Side chain choices in a minibinder against a tripartite tricarboxylate transporter substrate binding protein

The surface this binder covers is a patch of helices and neighbouring loops, with nonpolar side chains set among asparagines and serines. It belongs to a tripartite tricarboxylate transporter substrate binding protein from Pseudomonadota, and the 63-residue minibinder meets it with three beta strands. All structures and binding outcomes here are computed, not measured.

Target sequence: MKRRTLLASLAVGSAVSGMASAEAAYPARPIRMISPFPPGGGTDLLARALCTRLSEANSWTMVVENRAGANGTIGLAEAARADASGYDIVLGQQDNMILAPLLTKVAFDPLRDFTPIAFAATTPLLLLSSANSPYRSFEDLAKAARAAPDRLTFGSSGSGSNSHVVSELLARRAGVRMQHVPYRGSNPALMDLIGGHVSAIGASIASAMSAIQSAAVRPLAVTGARRNPSLPAVPTLVELGYDVQITNWWGVLGPAGVPQPVVERLNQAVNVQLGRPDLARTLNDQGIEPAPTSAAAFASMLRKEAETWKSIVAEIGLRLD

Starting binder: MNEVHVAPNRRKKRYFLIYLHGGKLQTIAFEVDDEERRRLIYELAERARRGEISIDEAKRRLS

Predicted structure:
């Protein structure tokens, strides 16, 4: 009896353990999520919301650790040097994963030094004019800019920001010349737009929503492949005939070399949470759209983004040394 | 000092009270049909900017 039970248990146990050893044993200890910003910001809130839900849904122990500095590149550099076991992961963002390496010196390579695990969310750039301006559509703005080169201005959240680089690209694709006005964040840019001191700005939906609802500003267009659900009447730049689909995004990454079974386990777990209506509501209130993808699709997006932004930075000649 | 500003629309029939809440710029529109109400908006915004009244108090008195 014991010998037959032992042989059956060994055969099944050995085969199952051998085939699923890394996947079945994962996670066997706490998972550290590096949050590369101070507590309480949008990236940190997304990291903590994901980790809380992952812990509750899977009986995992998730620990969020803040590693702020240099627009998130300090935390990313730490994550890139961690063991590729799947127990050290980071919530990366386009600004620090893609733009920062092209514009400044960073201690990592975004494609070589990371394993893409799960794309998490996007937030589009919204193009805005003042309600007091004559620009009721993007084409109104573009026509005015063509008639008076370098006379119209566009504001951004700062030099080298997503809003700066995307707006420069859009001006180039529309065949117009506008003067860039860098601000120290989107709030001062939005205030100057309302006051009529700048012709247009790029900003997040979250930062501009109150001004849109009060009719102080007009949304002219959004970036991305699809319209935003909170602004269904606002066309995409693609709908307007401009090949500018780039949005800001967040994604979960590990160090290079995370085993594929671990990647798939984390990707599946994250995507389940991103599909929950209650999380989607919380994120949508902040202008953030959950965007679950496969790990392979996220890896492909990263490569395309790195090449696209490298070409954009070269095309517009942007340098921030 | 608090971040509180007032901006009119082009026709000066609508005025926007602009302030920060939770790090986000908030904008509330008020219809203005006389000079007394216009003066009140600028007065209450200035007092709120100096911290003499809260934003919520300014909003209540303008509603």
């Amino acid at each position: 009896m014991k010998r037959r039970t032992l042989l059956a248990s060994l055969a099944v146990g050995s085969a199952v353990s051998g085939m699923a050893s890394a996947e079945a044993a994962y996670p066997a200890r706490p998972i550290r999520m590096i949050s590369p910003f101070p507590p309480g910001g949008g990236t940190d809130l997304l990291a903590r919301a994901l980790c809380t839900r992952l812990s509750e849904a899977n009986s995992w122990t998730m620990v969020v650790e803040n590693r702020a500095g240099a627009n998130g590149t300090i935390g990313l550099a730490e994550a890139a040097r961690a063991d590729a076991s799947g127990y050290d992961i980071v919530l990366g963002q386009q600004d620090n994963m893609i733009l920062a390496p092209l514009l400044t010196k960073v201690a990592f390579d975004p494609l070589r030094d990371f394993t893409p695990i799960a794309f998490a969310a996007t937030t589009p750039l919204l193009l805005l004019s003042s309600a007091n301006s004559p620009y009721r559509s993007f084409e109104d703005l573009a026509k005015a800019a063509r008639a008076a080169p370098d006379r119209l201005t566009f504001g951004s959240s700062g030099s080298g920001s997503n809003s700066h680089v995307v707006s420069e690209l859009l001006a180039r694709r529309a065949g117009v010349r506008m003067q860039h006005v860098p601000y120290r964040g989107s709030n001062p840019a939005l205030m100057d737009l309302i006051g009529g001191h700048v012709s247009a700005i790029g900003a997040s939906i979250a930062s501009a929503m109150s001004a849109i609802q009060s009719a102080a500003v007009r949304p002219l267009a959004v970036t991305g492949a699809r319209r935003n659900p909170s602004l269904p009447a606002v066309p995409t730049l693609v709908e307007l005939g401009y090949d500018v689909q780039i949005t800001n995004w967040w994604g979960v990454l590990g160090p290079a070399g995370v085993p594929q079974p671990v990647v798939e386990r984390l990707n599946q777990a994250v995507n389940v949470q991103l599909g929950r209506p209650d999380l989607a509501r919380t994120l949508n209130d902040q202008g953030i759209e959950p965007a679950p993808t496969s790990a392979a699709a996220f890896a492909s997006m990263l490569r395309k983004e790195a090449e696209t932004w490298k070409s954009i930075v070269a095309e517009i000649g942007l340098r921030l040394d | 000092m608090n971040e509180v500003h007032v901006a009119p629309n082009r026709r000066k029939k609508r005025y926007f009270l602009i302030y920060l809440h939770g790090g986000k710029l908030q904008t509330i529109a008020f219809e203005v049909d006389d000079e007394e109400r216009r003066r009140l908006i600028y007065e209450l915004a200035e007092r709120a900017r100096r911290g003499e009244i809260s934003i919520d108090e300014a909003k209540r008195r303008l509603s």

At the start, binder H5, I18, L20 and L25 rest against the target helix carrying N187, L190, M191 and I194. Binder T27 lies against target A211 and S214, and binder F16 against target A215 and A216. Backbone hydrogen bonds link binder P8 and R10 to target N132, binder G23 and L25 to target N187, and binder T27 to target S210. Each step is built on and compared with the current lead, the best design so far.

Step 1, L20->Y/G23->N/L25->W/T27->Q, gives much lower predicted affinity. The original residues, on the second and third strands and the loop between them, together touch target N187, L190, M191, S210, A211 and S214. Every replacement is larger, so crowding is plausible, but the variant cannot be placed reliably on the target and no single change can be blamed. The starting design remains the current lead.

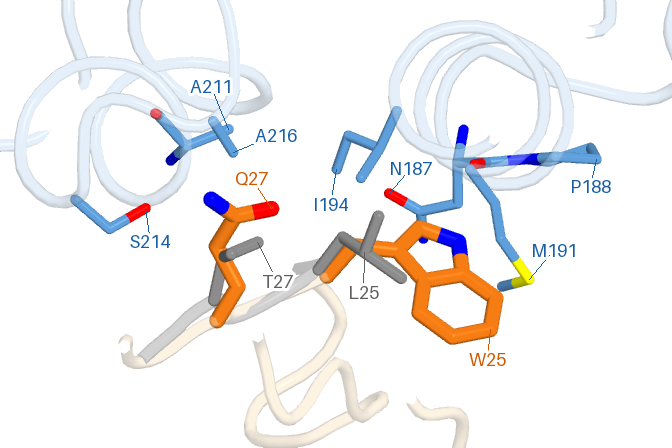
L25->W and T27->Q near target N187, M191, I194, A211 and S214, with old side chains gray, new ones orange and target residues blue. Here and below, any dashes link polar atoms that lie close in one sampled model; the text goes by what most predictions agree on, which may be fewer bonds.

Step 2 is N9->S/L20->E/H21->R/Q26->F, and predicted affinity is again far lower. Binder L20 is the only one of these with a substantial contact, against target N187; N9 and Q26 only graze the target, and H21 has no consistent partner. No dependable binding geometry emerges. Putting a charge in place of L20 may be costly, though the grouped changes leave that unproven, and all are dropped.

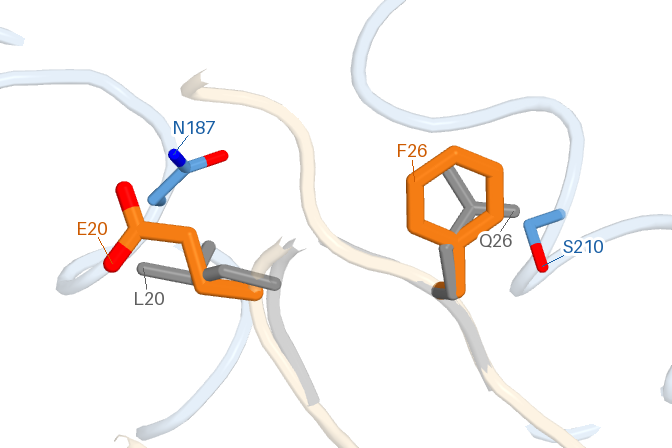
Binder changes Q26->F and L20->E, shown with target N187 and S210.

In step 3, L25->D alone lowers predicted affinity sharply. This third-strand leucine lies against target N187, L190 and M191. The aspartate variant has no trustworthy placement to inspect, but a short, charged side chain would probably give up the nonpolar packing and pay a penalty for shedding water. L25 stays.

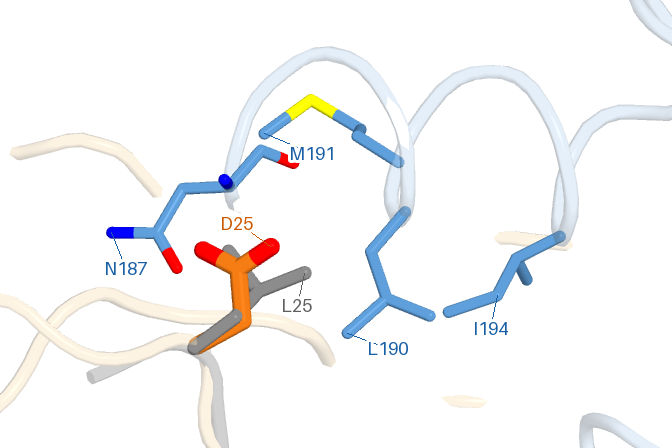
L25->D beside target N187, L190, M191 and I194.

Step 4 combines A7->V/N9->H/T27->Y/A29->Y, with much lower predicted affinity as the result. Binder A7, N9 and A29 only brush target I194, N132 and S214 respectively, whereas T27 sits directly against the target helix. Two tyrosines on the third strand may be more than that surface can accommodate, although the complex is too uncertain to confirm it. None of the changes is kept.

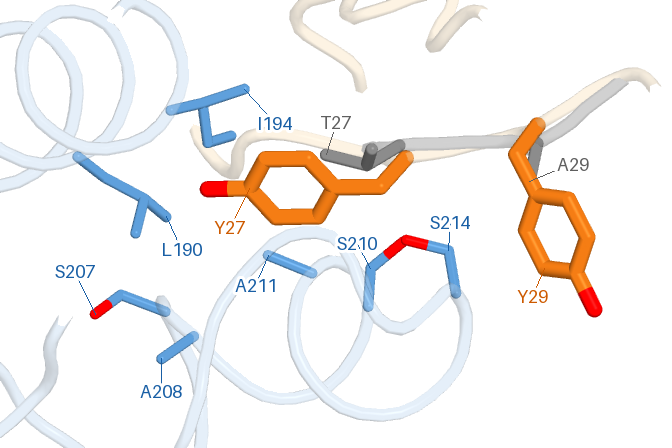
T27->Y and A29->Y with nearby target residues, including I194, S210, A211 and S214.

Step 5 makes the change I18->M, and predicted affinity is higher. From the second strand, isoleucine reaches target I194, while methionine touches both I194 and M191. Its longer, flexible side chain seems to follow this nonpolar helix face better. A hydrogen bond also appears elsewhere, between binder K24 and target Q286, and may contribute. This variant becomes the current lead.

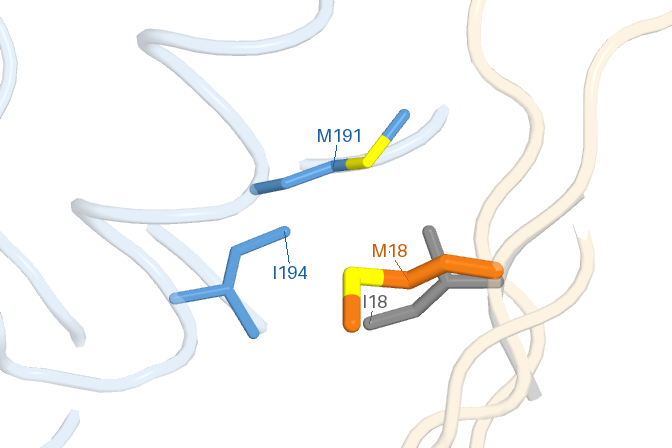
I18->M next to target M191 and I194.

With P8->I in step 6, predicted affinity falls a long way. Binder P8, on the first strand, forms a backbone hydrogen bond with target N132, and the variant has no well-defined bound position. Proline restricts the backbone, so it may hold this segment in a shape that suits the bond. The current lead keeps it.

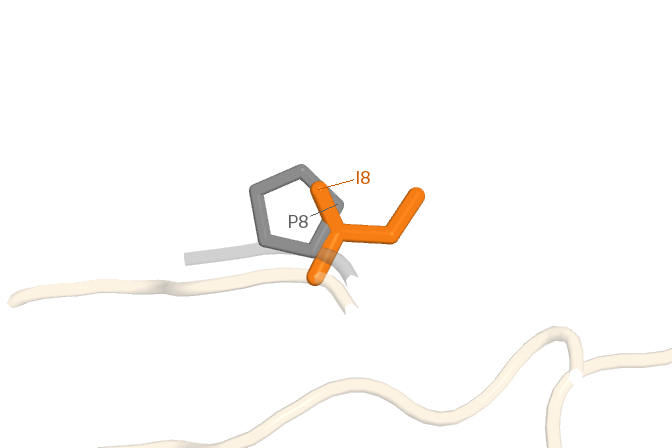
P8->I on the binder, with no target residue near enough to be drawn.

Step 7, T27->F, comes out far lower in predicted affinity and is discarded. Threonine fits against target A211 and S214 while its backbone bonds to S210. The phenylalanine variant cannot be positioned with confidence. A likely reading is that the strand runs too close to the target helix to admit an aromatic ring, which would also fit the tyrosine in step 4.

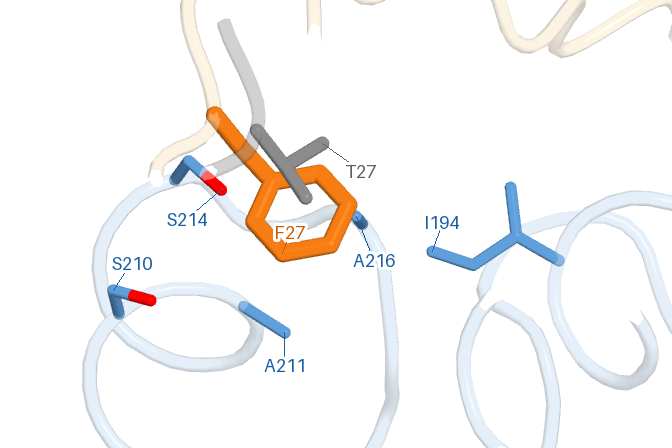
T27->F among target I194, S210, A211, S214 and A216.

Step 8 tries R10->F, which lowers predicted affinity. Both residues at this binder loop position touch target N132 and make a backbone hydrogen bond to it, so the contacts do not explain the loss. Perhaps a nonpolar ring is less suited to this polar spot than a flexible, charged chain. The current lead is unchanged.

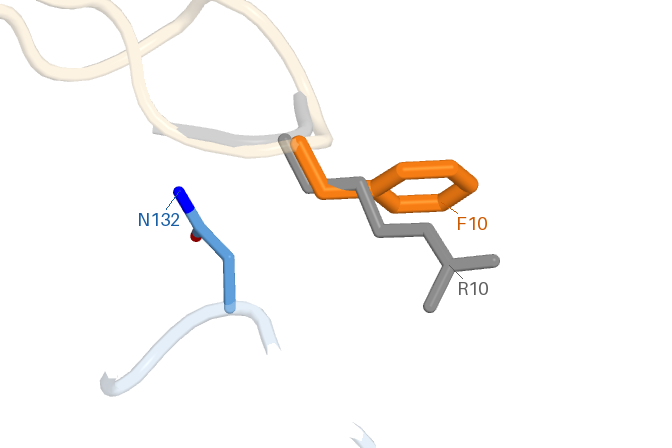
R10->F alongside target N132.

Step 9 is T27->V, and predicted affinity rises. Valine preserves the backbone bond to target S210 and the contacts with A211 and S214, and adds packing against I194 and S210. It has nearly the shape of threonine, with a methyl in place of the hydroxyl, so it probably fills the same tight space with better-matched chemistry. V27 joins M18 in the current lead.

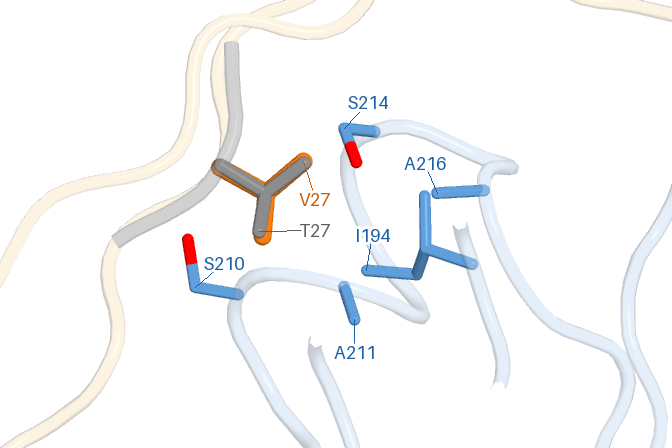
T27->V with target I194, S210, A211, S214 and A216 around it.

After R14->M in step 10, predicted affinity is lower. The second-strand arginine only skims target S214 and A215, and methionine makes no lasting contact. Binder N9 now settles against target N132, evidently without making up the difference. Such small shifts explain little, and the lost positive charge is only a possible cause. R14 is retained.

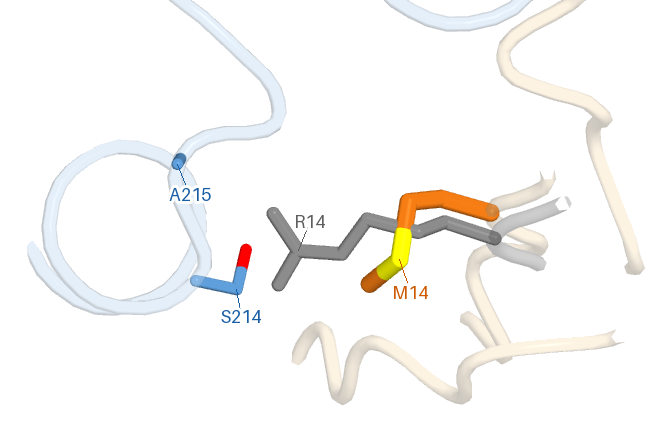
R14->M near target S214 and A215.

Step 11, N9->S/F16->W/K24->R/Q26->F, leaves predicted affinity essentially unchanged. Binder F16 rests on target I194, A215 and A216; tryptophan loses I194, keeps both alanines, reaches A131 and N132, and hydrogen bonds to the S214 backbone. At binder position 24, a bond to target Q286 is exchanged for one to the D285 backbone, while positions 9 and 26 stay marginal. Gains and losses may cancel, or each may be small. The set is not carried forward.

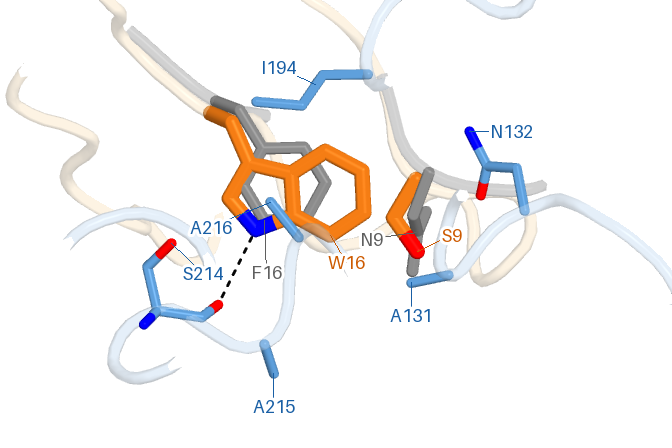
F16->W and N9->S with target A131, N132, I194, S214, A215 and A216.

Step 12 is R10->K, and predicted affinity holds about level. Lysine keeps the positive charge and the backbone bond to target N132, and also leans against that residue. The two long, basic side chains appear interchangeable here, and the current lead stays as it is.

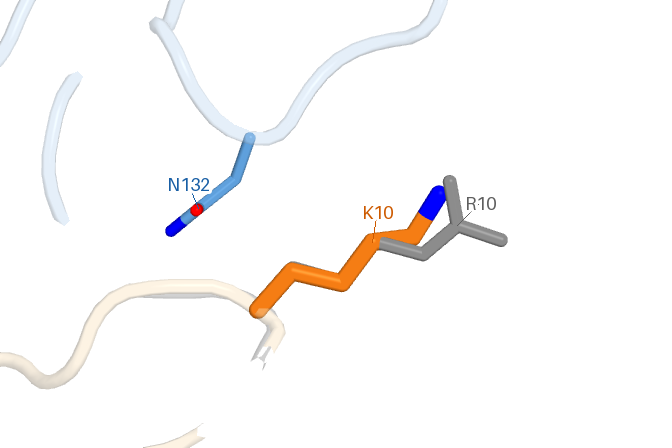
R10->K beside target N132.

In step 13, V27->A makes predicted affinity much lower. Alanine retains the backbone bond to target S210 and adds one to S214, but its packing shrinks to A211 alone, where valine also covers I194, S210 and S214. The extra hydrogen bond apparently cannot replace the missing methyl groups, and valine remains.

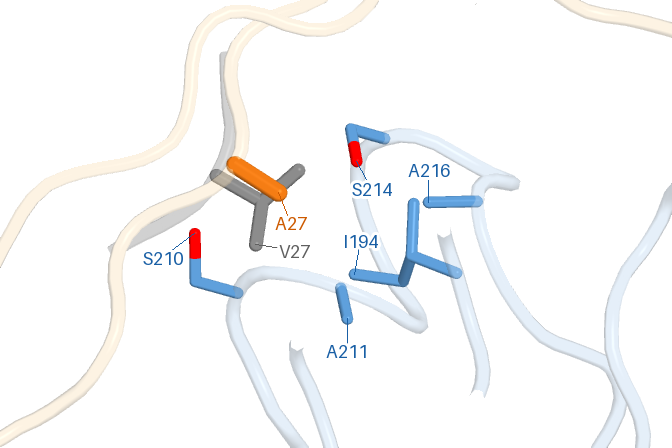
V27->A facing target I194, S210, A211, S214 and A216.

Step 14 brings R10->K/R11->D/F30->Y/K59->L, and predicted affinity is higher. K10 keeps the backbone bond to target N132. Binder positions 11 in the loop, 30 on the third strand and 59 in the second helix have no persistent target contact before or after, so the contacts do not account for the gain. R10->K alone is neutral in step 12, which suggests an indirect effect of the others or of the combination, perhaps on fold or charge. All four enter the current lead.

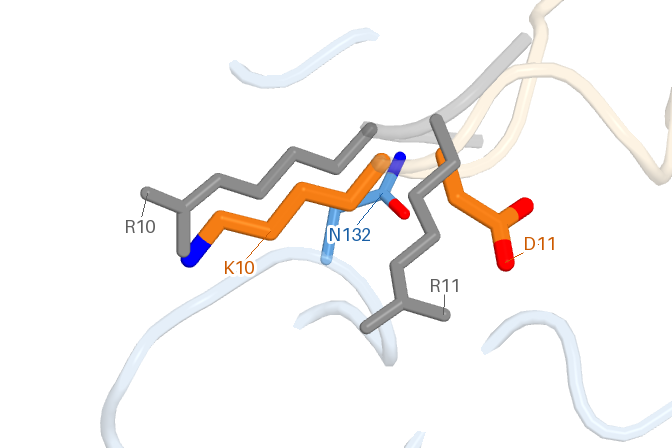
The binder changes R10->K and R11->D, shown with target N132.

Step 15 applies V27->A to this new lead, and predicted affinity drops. As before, alanine has backbone bonds to target S210 and S214 but sits against only A211. The penalty is less severe than in step 13, yet its appearance in both backgrounds supports the idea that valine's packing matters. The change is rejected.

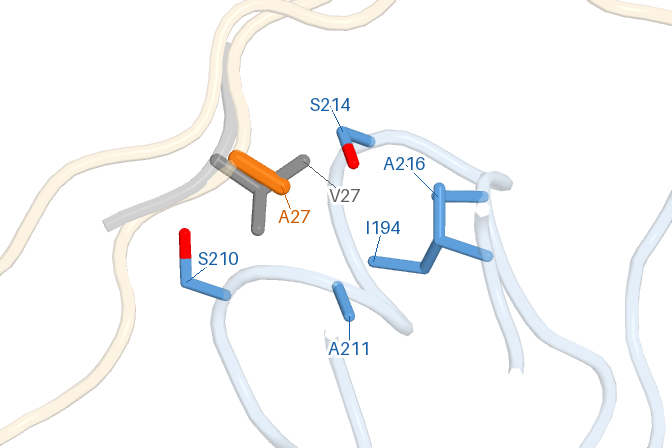
V27->A in the context of target I194, S210, A211, S214 and A216.

The best design overall is the one from step 14, which differs from the start by R10->K/R11->D/I18->M/T27->V/F30->Y/K59->L. Its predicted affinity is much higher than that of the starting design, and its interface is modelled with confidence.

Final binder: MNEVHVAPNKDKKRYFLMYLHGGKLQVIAYEVDDEERRRLIYELAERARRGEISIDEALRRLS

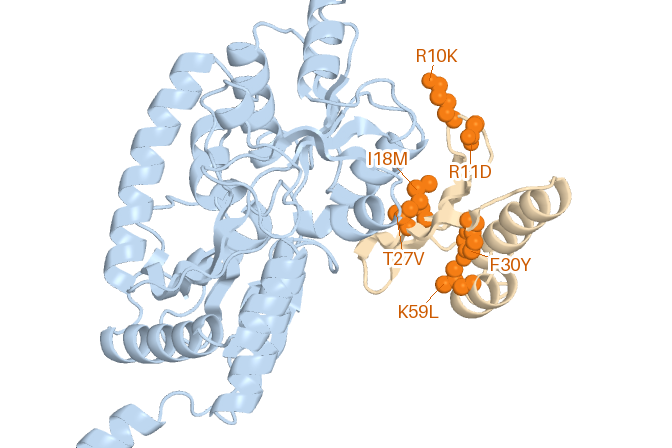
The whole final complex, with the target pale blue, the binder pale orange and side chains that differ from the start as orange spheres.

For this target, the predictions favor a nonpolar strand face closely fitted to target L190, M191, I194 and A211. Binder position 27 is the clearest case: compact, branched valine does better than polar threonine, smaller alanine or bulky phenylalanine. Position 18 favors methionine, which spans target M191 and I194, and position 25 favors leucine over charged aspartate. Binder H5, A7, F16 and L20 complete the packing, though none is tested alone.

Around that face, the favored design has backbone hydrogen bonds to target N132, N187 and S210, plus a bond from binder K24 to target Q286. On the binder, the predictions support proline at 8, lysine or arginine at 10 and arginine at 14, with D11, Y30 and L59 supported only as a group alongside K10. They argue against an acidic residue in the nonpolar patch, an aromatic ring at 10 or 27, and enlarging several closely packed side chains at once.